# Fitting a nanobody around a phenylalanine on a response regulator

A phenylalanine on one helix of the target, a response regulator, was the landmark of this binding site, with side chains from both the nanobody's framework and its CDR3 loop gathered around it. Every structure here was computed, and every binding outcome was inferred from those models rather than measured.

Target sequence: MSSRDDQDTNASSPSSILLVEDNPGDARLVEEVSEDRGLADVLAIVTTGSDALDFVHQRGEYADAPPTGLVILDWHLPGVTGETVLAELNSDPATDHIPVIVTTGTVSEREVRTIYEQNANACLTKPTDPEELEEIIRAFEAFWLSAARLPPVNTGTERYSDR

Starting nanobody: EVQLVESGGRLVRTGGSLRLSCAASGLPLNTLRNSWFRQAPGKEREVVADINLGNGGTWHADFVKGRFTISRDNAKNTVYLQMNSLKPEDTAVYYCARLDLLSSELEPHWGQGTQVTVSS

Numbering runs sequentially along each chain, not by an antibody scheme. At the start, binder Phe37, Ala97, Leu99 and Pro108 surrounded that phenylalanine, Phe143. CDR1 lay against target Pro99, Ile101, Tyr116 and Asn121, while CDR2 formed hydrogen bonds around the target loop containing Asp96. Each mutant was built on and compared with the working design, meaning the best sequence so far.

## 1. T31Y+G54P+G57H

One would expect T31Y+G54P+G57H to bind far more weakly than the starting nanobody, which remained the working design. The original residues had only grazed the target near Asp96, His97, Asn119 and Asn121. Replacing two glycines may have strained CDR2, but the mutant could not be placed reliably on the target, so no single mutation could be blamed.

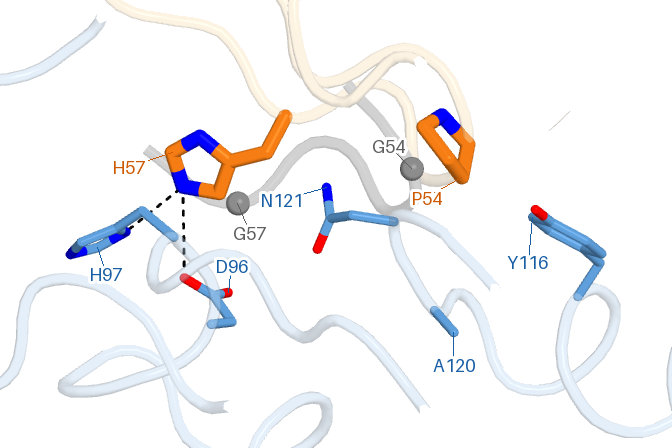
G54P and G57H near target Asp96, His97 and Asn121, with old side chains in gray, new ones in orange and target residues in blue. Here and below, any dashes link polar atoms that lie close in one sampled model; the text goes by what most predictions agree on, which may be fewer bonds.

## 2. N30F+T58L+L101F

The predicted affinity of N30F+T58L+L101F decreased, and it was set aside. Binder Phe30 rested against target Tyr116 but could not supply the hydrogen bond that asparagine had made. Binder Phe101 kept contact with target Leu124 and lost Ala122, while binder position 58 stayed peripheral. The missing hydrogen bond was one plausible cause, although the whole nanobody also moved.

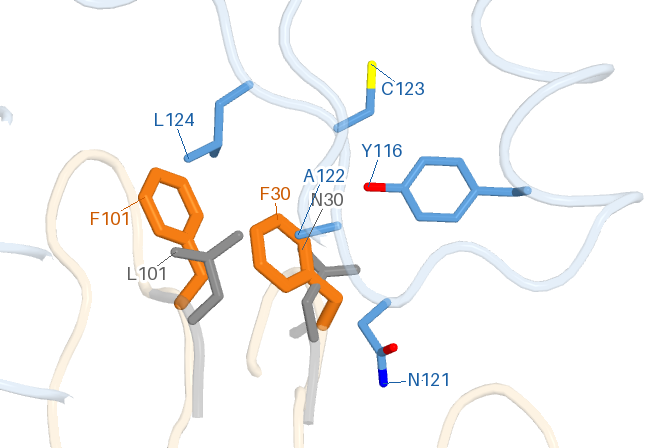
N30F and L101F beside target Tyr116, Asn121, Ala122 and Leu124.

## 3. P28T+T31P+S104L

P28T+T31P+S104L was expected to raise affinity, and it became the working design. Binder Ser104 had hardly reached the target, whereas the longer, nonpolar leucine settled against target Leu124 and Glu132. The backbone of binder Pro31 gained a hydrogen bond to target Asn121, perhaps because proline restrained the loop. Binder position 28 made no lasting contact before or after. Either new interaction could have contributed.

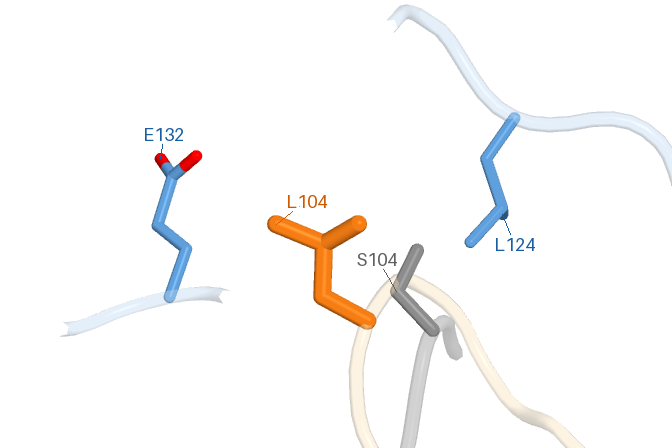
S104L with target Leu124 and Glu132.

## 4. R33M

The takeaway for R33M was that predicted binding improved, so it was carried forward. Binder Arg33 had lain against target Pro99 and Trp144 while hydrogen-bonding to the backbone of target Gly69. Methionine gave up that bond but kept both packing partners as the nanobody shifted. An uncharged, flexible side chain probably suited these nonpolar rings better, since shielding a charge from water is costly.

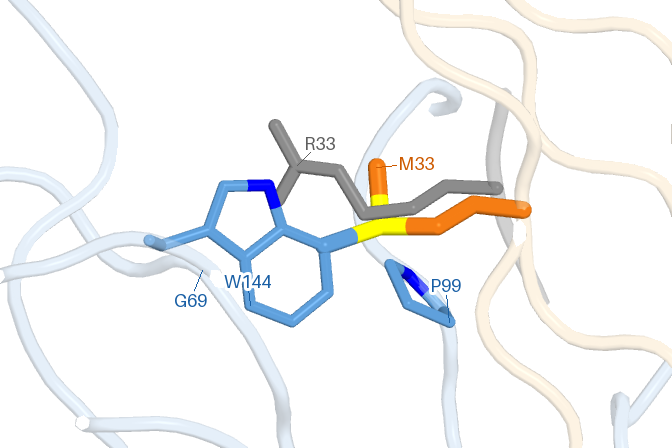
R33M among target Gly69, Pro99 and Trp144.

## 5. N55R

The N55R mutant was predicted to show weaker binding than the working design, and it was dropped. Binder Asn55 had hydrogen-bonded to target Asn90 and the backbone of target Asp96. Arginine bonded to the Asn90 backbone instead and let go of Asp96, as did nearby binder Asn52. New framework contacts with target Leu150 and Val153 apparently did not make up for disturbing this compact polar network.

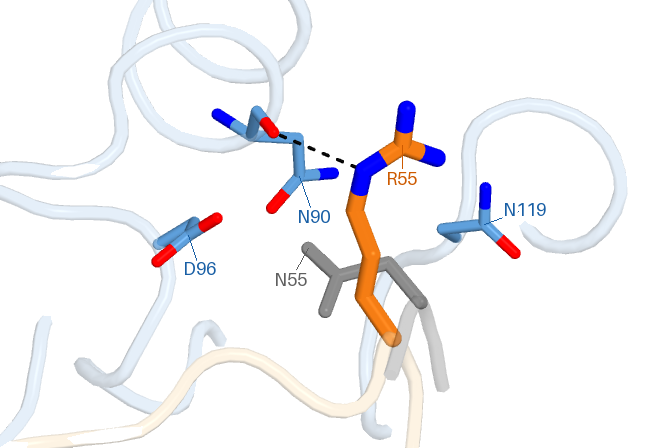
N55R beside target Asn90, Asp96 and Asn119.

## 6. L102D+S103P+E105T

L102D+S103P+E105T made modelled binding essentially no different, and it was not kept. Threonine at binder position 105 removed a negative charge close to target Glu135, which should have eased repulsion. Binder position 102 stayed off the target, and position 103 still only brushed target Leu124. Any electrostatic benefit was perhaps small, or offset by the accompanying mutations.

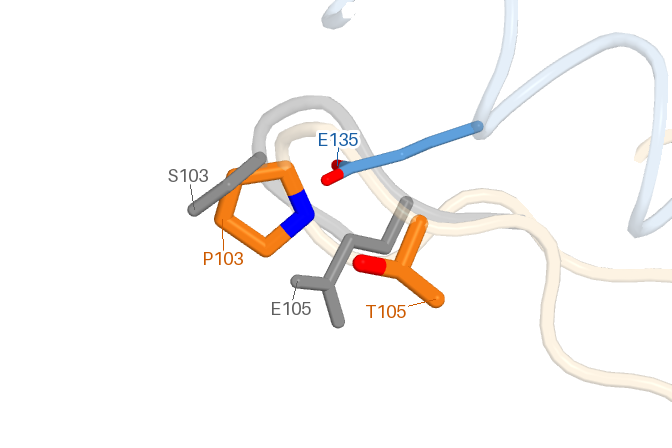
E105T and S103P, shown with target Glu135.

## 7. L29S+N34Q+E105T

L29S+N34Q+E105T was expected to bind more tightly, and all three mutations entered the working design. The like-charge pairing with target Glu135 disappeared again, but none of the new residues held a persistent target contact. Because E105T had also appeared in the neutral mutant 6, charge relief alone did not explain the result. The CDR1 mutations may have acted indirectly through loop shape.

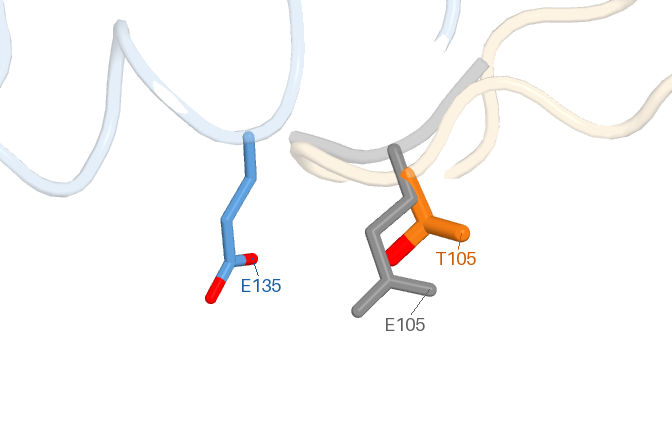
E105T near target Glu135.

## 8. L106Y

The computed affinity of L106Y decreased, so leucine stayed. Binder Leu106 had nestled against Ile136, Ala139 and Phe140 on a target helix, whereas tyrosine merely skimmed Ala139. This single mutation suggested that the hydrophobic patch suited a compact aliphatic side chain better than a larger ring tipped with a hydroxyl.

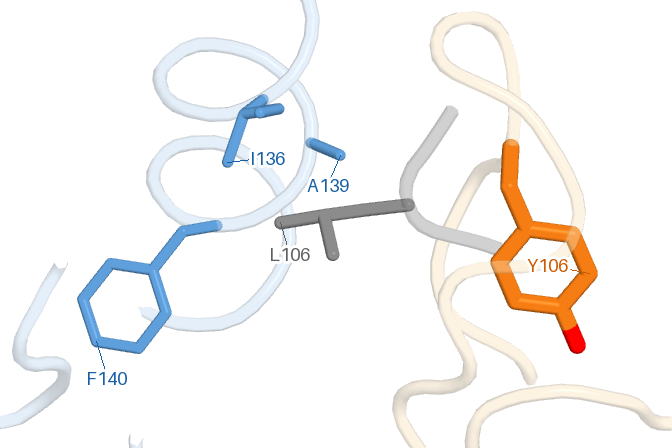
L106Y at target Ile136, Ala139 and Phe140.

## 9. N30L+L32I+L106K

N30L+L32I+L106K was expected to lower affinity and was discarded. Binder Leu30 lacked the hydrogen bond to target Tyr116, and binder Ile32 retained target Pro99 and Asn121 but lost Ile101. Binder Lys106 left the hydrophobic patch, as might be expected of a charged residue, and binder Leu104 lost its packing too. Several losses therefore shared the suspicion.

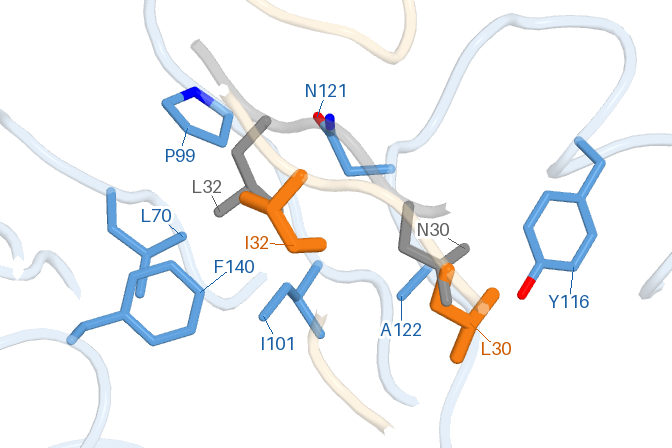
L32I and N30L among target Pro99, Ile101, Tyr116, Asn121 and Ala122.

## 10. P31G+N52H+W59L

For P31G+N52H+W59L, the takeaway was that predicted binding deteriorated sharply, and the working design stood. Binder Asn52 had hydrogen-bonded to target Asn121 and the backbones of target Asp96 and Ile98. Of these bonds, histidine preserved only the one to Asn121. Binder Gly31 and Leu59 kept their predecessors' contacts, but binder Asn30 lost target Tyr116 and Ala122. Losing the amide's grip on the target backbone was a likely contributor, though it was not tested alone.

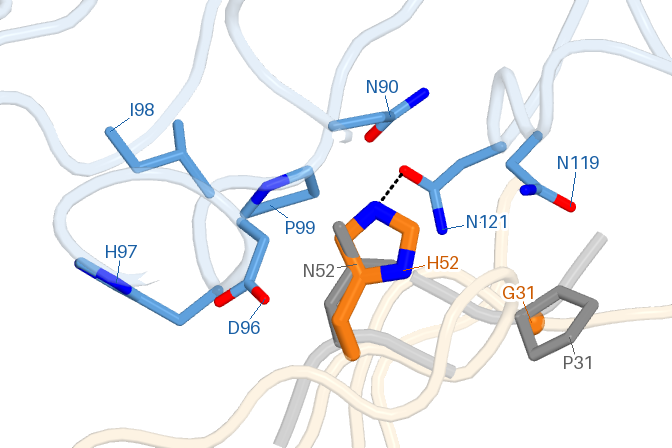
N52H and P31G near target Asp96, His97, Ile98 and Asn121.

## 11. L32I

L32I was predicted to show binding on par with the working design, and it was not adopted. Isoleucine kept the packing against target Pro99 and the backbone hydrogen bond to target Asn121, although contact with target Ile101 and the hydrogen bond from binder Pro31 lapsed. This tolerance for a similar hydrophobic residue pointed toward N30L or L106K as the trouble in mutant 9.

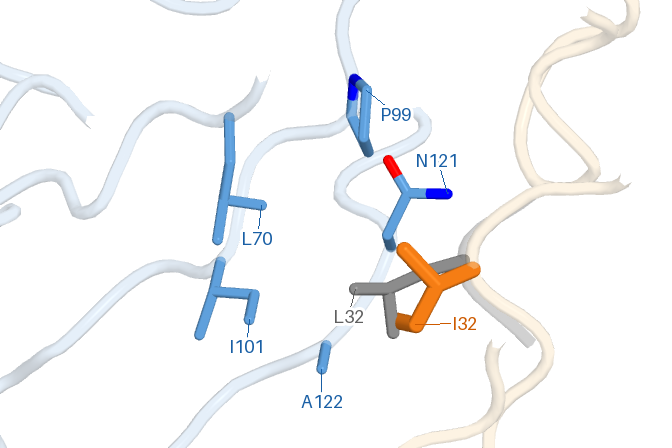
L32I beside target Pro99, Ile101 and Asn121.

## 12. N52S+G54R+L99Y

N52S+G54R+L99Y made predicted binding far weaker and was rejected. No dependable binding arrangement emerged, so the new contacts were unknown. Serine may have been too short to reproduce the bonds of binder Asn52, and arginine added bulk and charge near target Asn119 and Asn121. Tyrosine might also have crowded target Phe140 and Phe143, where binder Leu99 had fitted.

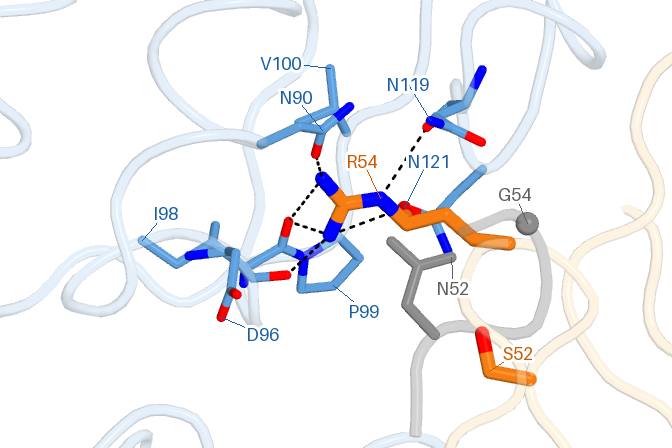
G54R and N52S with target Asp96, Ile98, Asn119 and Asn121.

## 13. S35L

One would expect S35L to bind about as tightly as the working design, which kept its serine. Leucine turned a glancing approach to target Phe143 into full packing, but binder Phe37 lost its contact with the same ring. One hydrophobic partner seemed simply to have replaced another around an already well-covered residue.

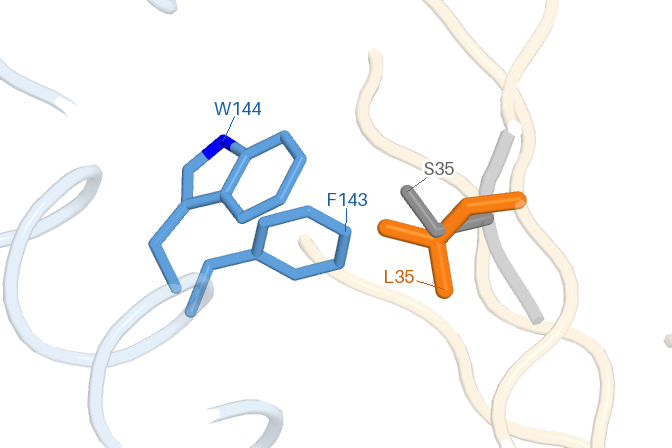
S35L next to target Phe143 and Trp144.

## 14. L53I+A97Y+L106E

The modelled affinity of L53I+A97Y+L106E decreased greatly, and it went no further. Binder Glu106 abandoned the hydrophobic patch, while binder Ile53 lost only a faint touch on target Asn121. Binder Tyr97 reached target Phe143 and Ala147, but binder Phe37 and Val47 came away from target Phe143 and Trp144, respectively. Both misplaced charge and crowding could have contributed.

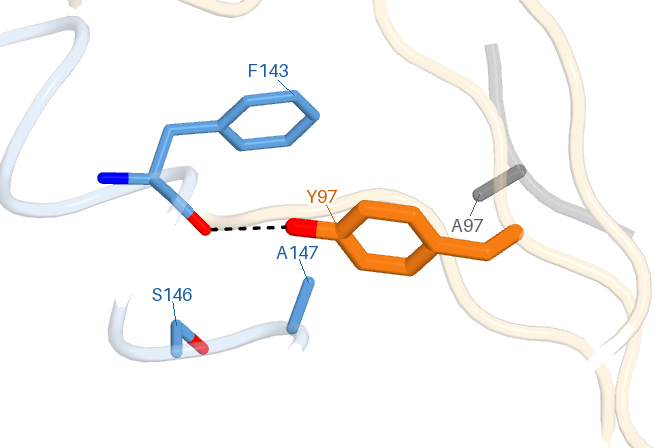
A97Y beside target Phe143, Ser146 and Ala147.

## 15. N52H+G54L+L106H

N52H+G54L+L106H was expected to lower affinity substantially and was not retained. Binder His52 again failed to bond to the backbones of target Asp96 and Ile98, and binder His106 scarcely reached target Ala139. Binder Leu54 added packing against target Asn119 and Asn121, but the repositioned nanobody lost contacts with target Tyr116 and Leu124. The polar and hydrophobic parts of the interface appeared to have suffered together.

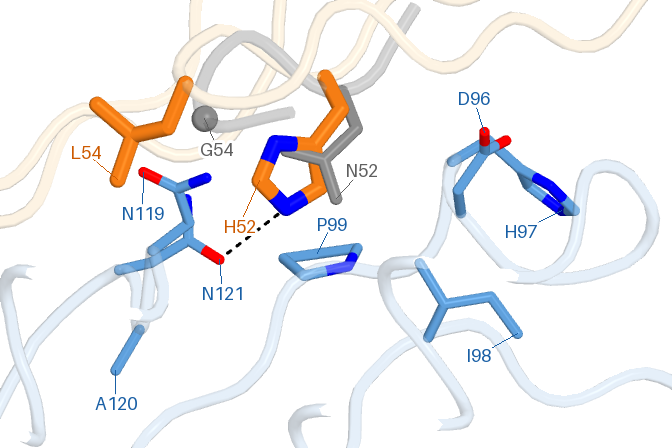
N52H and G54L among target Asp96, His97, Ile98, Asn119 and Asn121.

## 16. G54S+G57N+L104Y

The takeaway for G54S+G57N+L104Y was that predicted binding held steady, leaving the working design unchanged. Binder Ser54 hydrogen-bonded to the backbone of target Asn119, and binder Asn57 to target Asp96. Binder Tyr104 kept leucine's partners while adding target Pro127 and a bond to the target Thr125 backbone. However, binder Asn52 lost its bond to Asp96, and binder Asn55 and Phe37 lost some packing, so gains and losses may have cancelled.

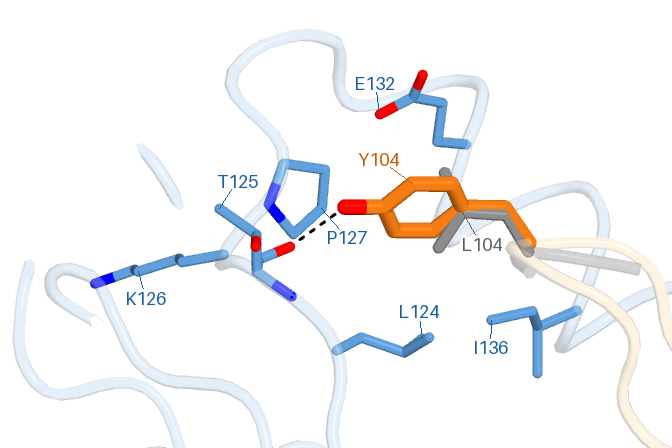
L104Y with target Leu124, Thr125, Pro127 and Glu132.

## 17. N30L+N55L+W59R

N30L+N55L+W59R was predicted to bind more weakly than the working design, and it was set aside. Both leucines still touched the target, but the hydrogen bonds to target Tyr116, Asn90 and Asp96 made by the replaced asparagines were gone. Binder Arg59 lay against target His97, as tryptophan had. Leucine approximates asparagine's size without its polarity, so the missing bonds offered a reasonable explanation.

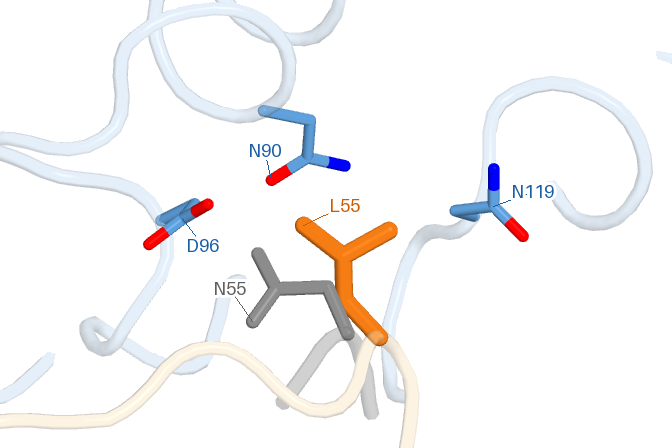
N55L near target Asn90, Asp96 and Asn119.

## 18. P31I+N52W+A97F

P31I+N52W+A97F made computed binding far weaker and was discarded. The mutant's position on the target was too uncertain to interpret. Tryptophan may have overfilled the polar niche of binder Asn52, phenylalanine may have crowded target Phe143, and isoleucine removed proline's restraint on CDR1. These possibilities could not be separated.

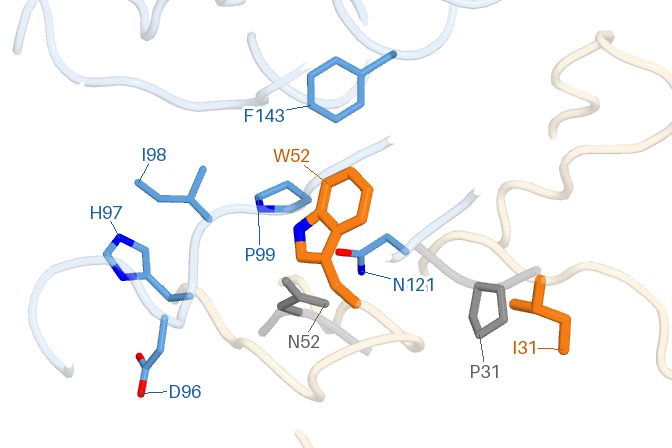
N52W and P31I with target Asp96, His97, Ile98 and Asn121.

## The final design and what this target wants

The best design overall was mutant 7, which carried P28T+L29S+T31P+R33M+N34Q+S104L+E105T relative to the start. It was predicted to bind far better than the starting nanobody, and its interface was modelled with confidence.

Final nanobody: EVQLVESGGRLVRTGGSLRLSCAASGLTSNPLMQSWFRQAPGKEREVVADINLGNGGTWHADFVKGRFTISRDNAKNTVYLQMNSLKPEDTAVYYCARLDLLSLTLEPHWGQGTQVTVSS

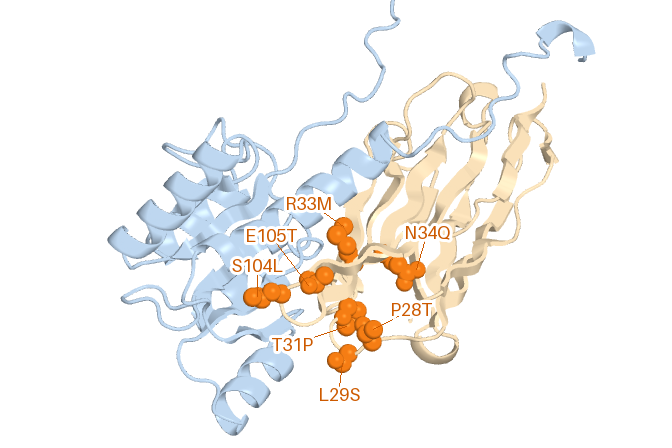
The whole final complex, with the target in pale blue, the binder in pale orange and side chains that differ from the start as orange spheres.

The predictions favored closely fitted hydrophobic side chains along the target helix. Binder Phe37, Ala97, Leu99, Pro108 and Trp110 enclosed target Phe143, and binder Leu106 covered target Ile136, Ala139 and Phe140. Leucine or tyrosine at binder position 104 suited target Leu124 and Glu132. In CDR1, leucine or isoleucine served at position 32, and methionine was preferred to arginine at 33, although its packing did not persist in the final model.

On the polar side, the predictions favored small amides: binder Asn30 for target Tyr116, binder Asn52 for target Asp96, Ile98 and Asn121, and binder Asn55 for target Asn90 and Asp96. Every mutant that replaced one of these asparagines or binder Leu106 had weaker predicted binding, though only positions 55 and 106 were changed alone.

More tentatively, the models argued against charge at binder position 106, large rings at 97 and an acidic residue facing target Glu135. They favored preserving the asparagine hydrogen bonds and the snug hydrophobic core over adding contacts that displaced existing ones.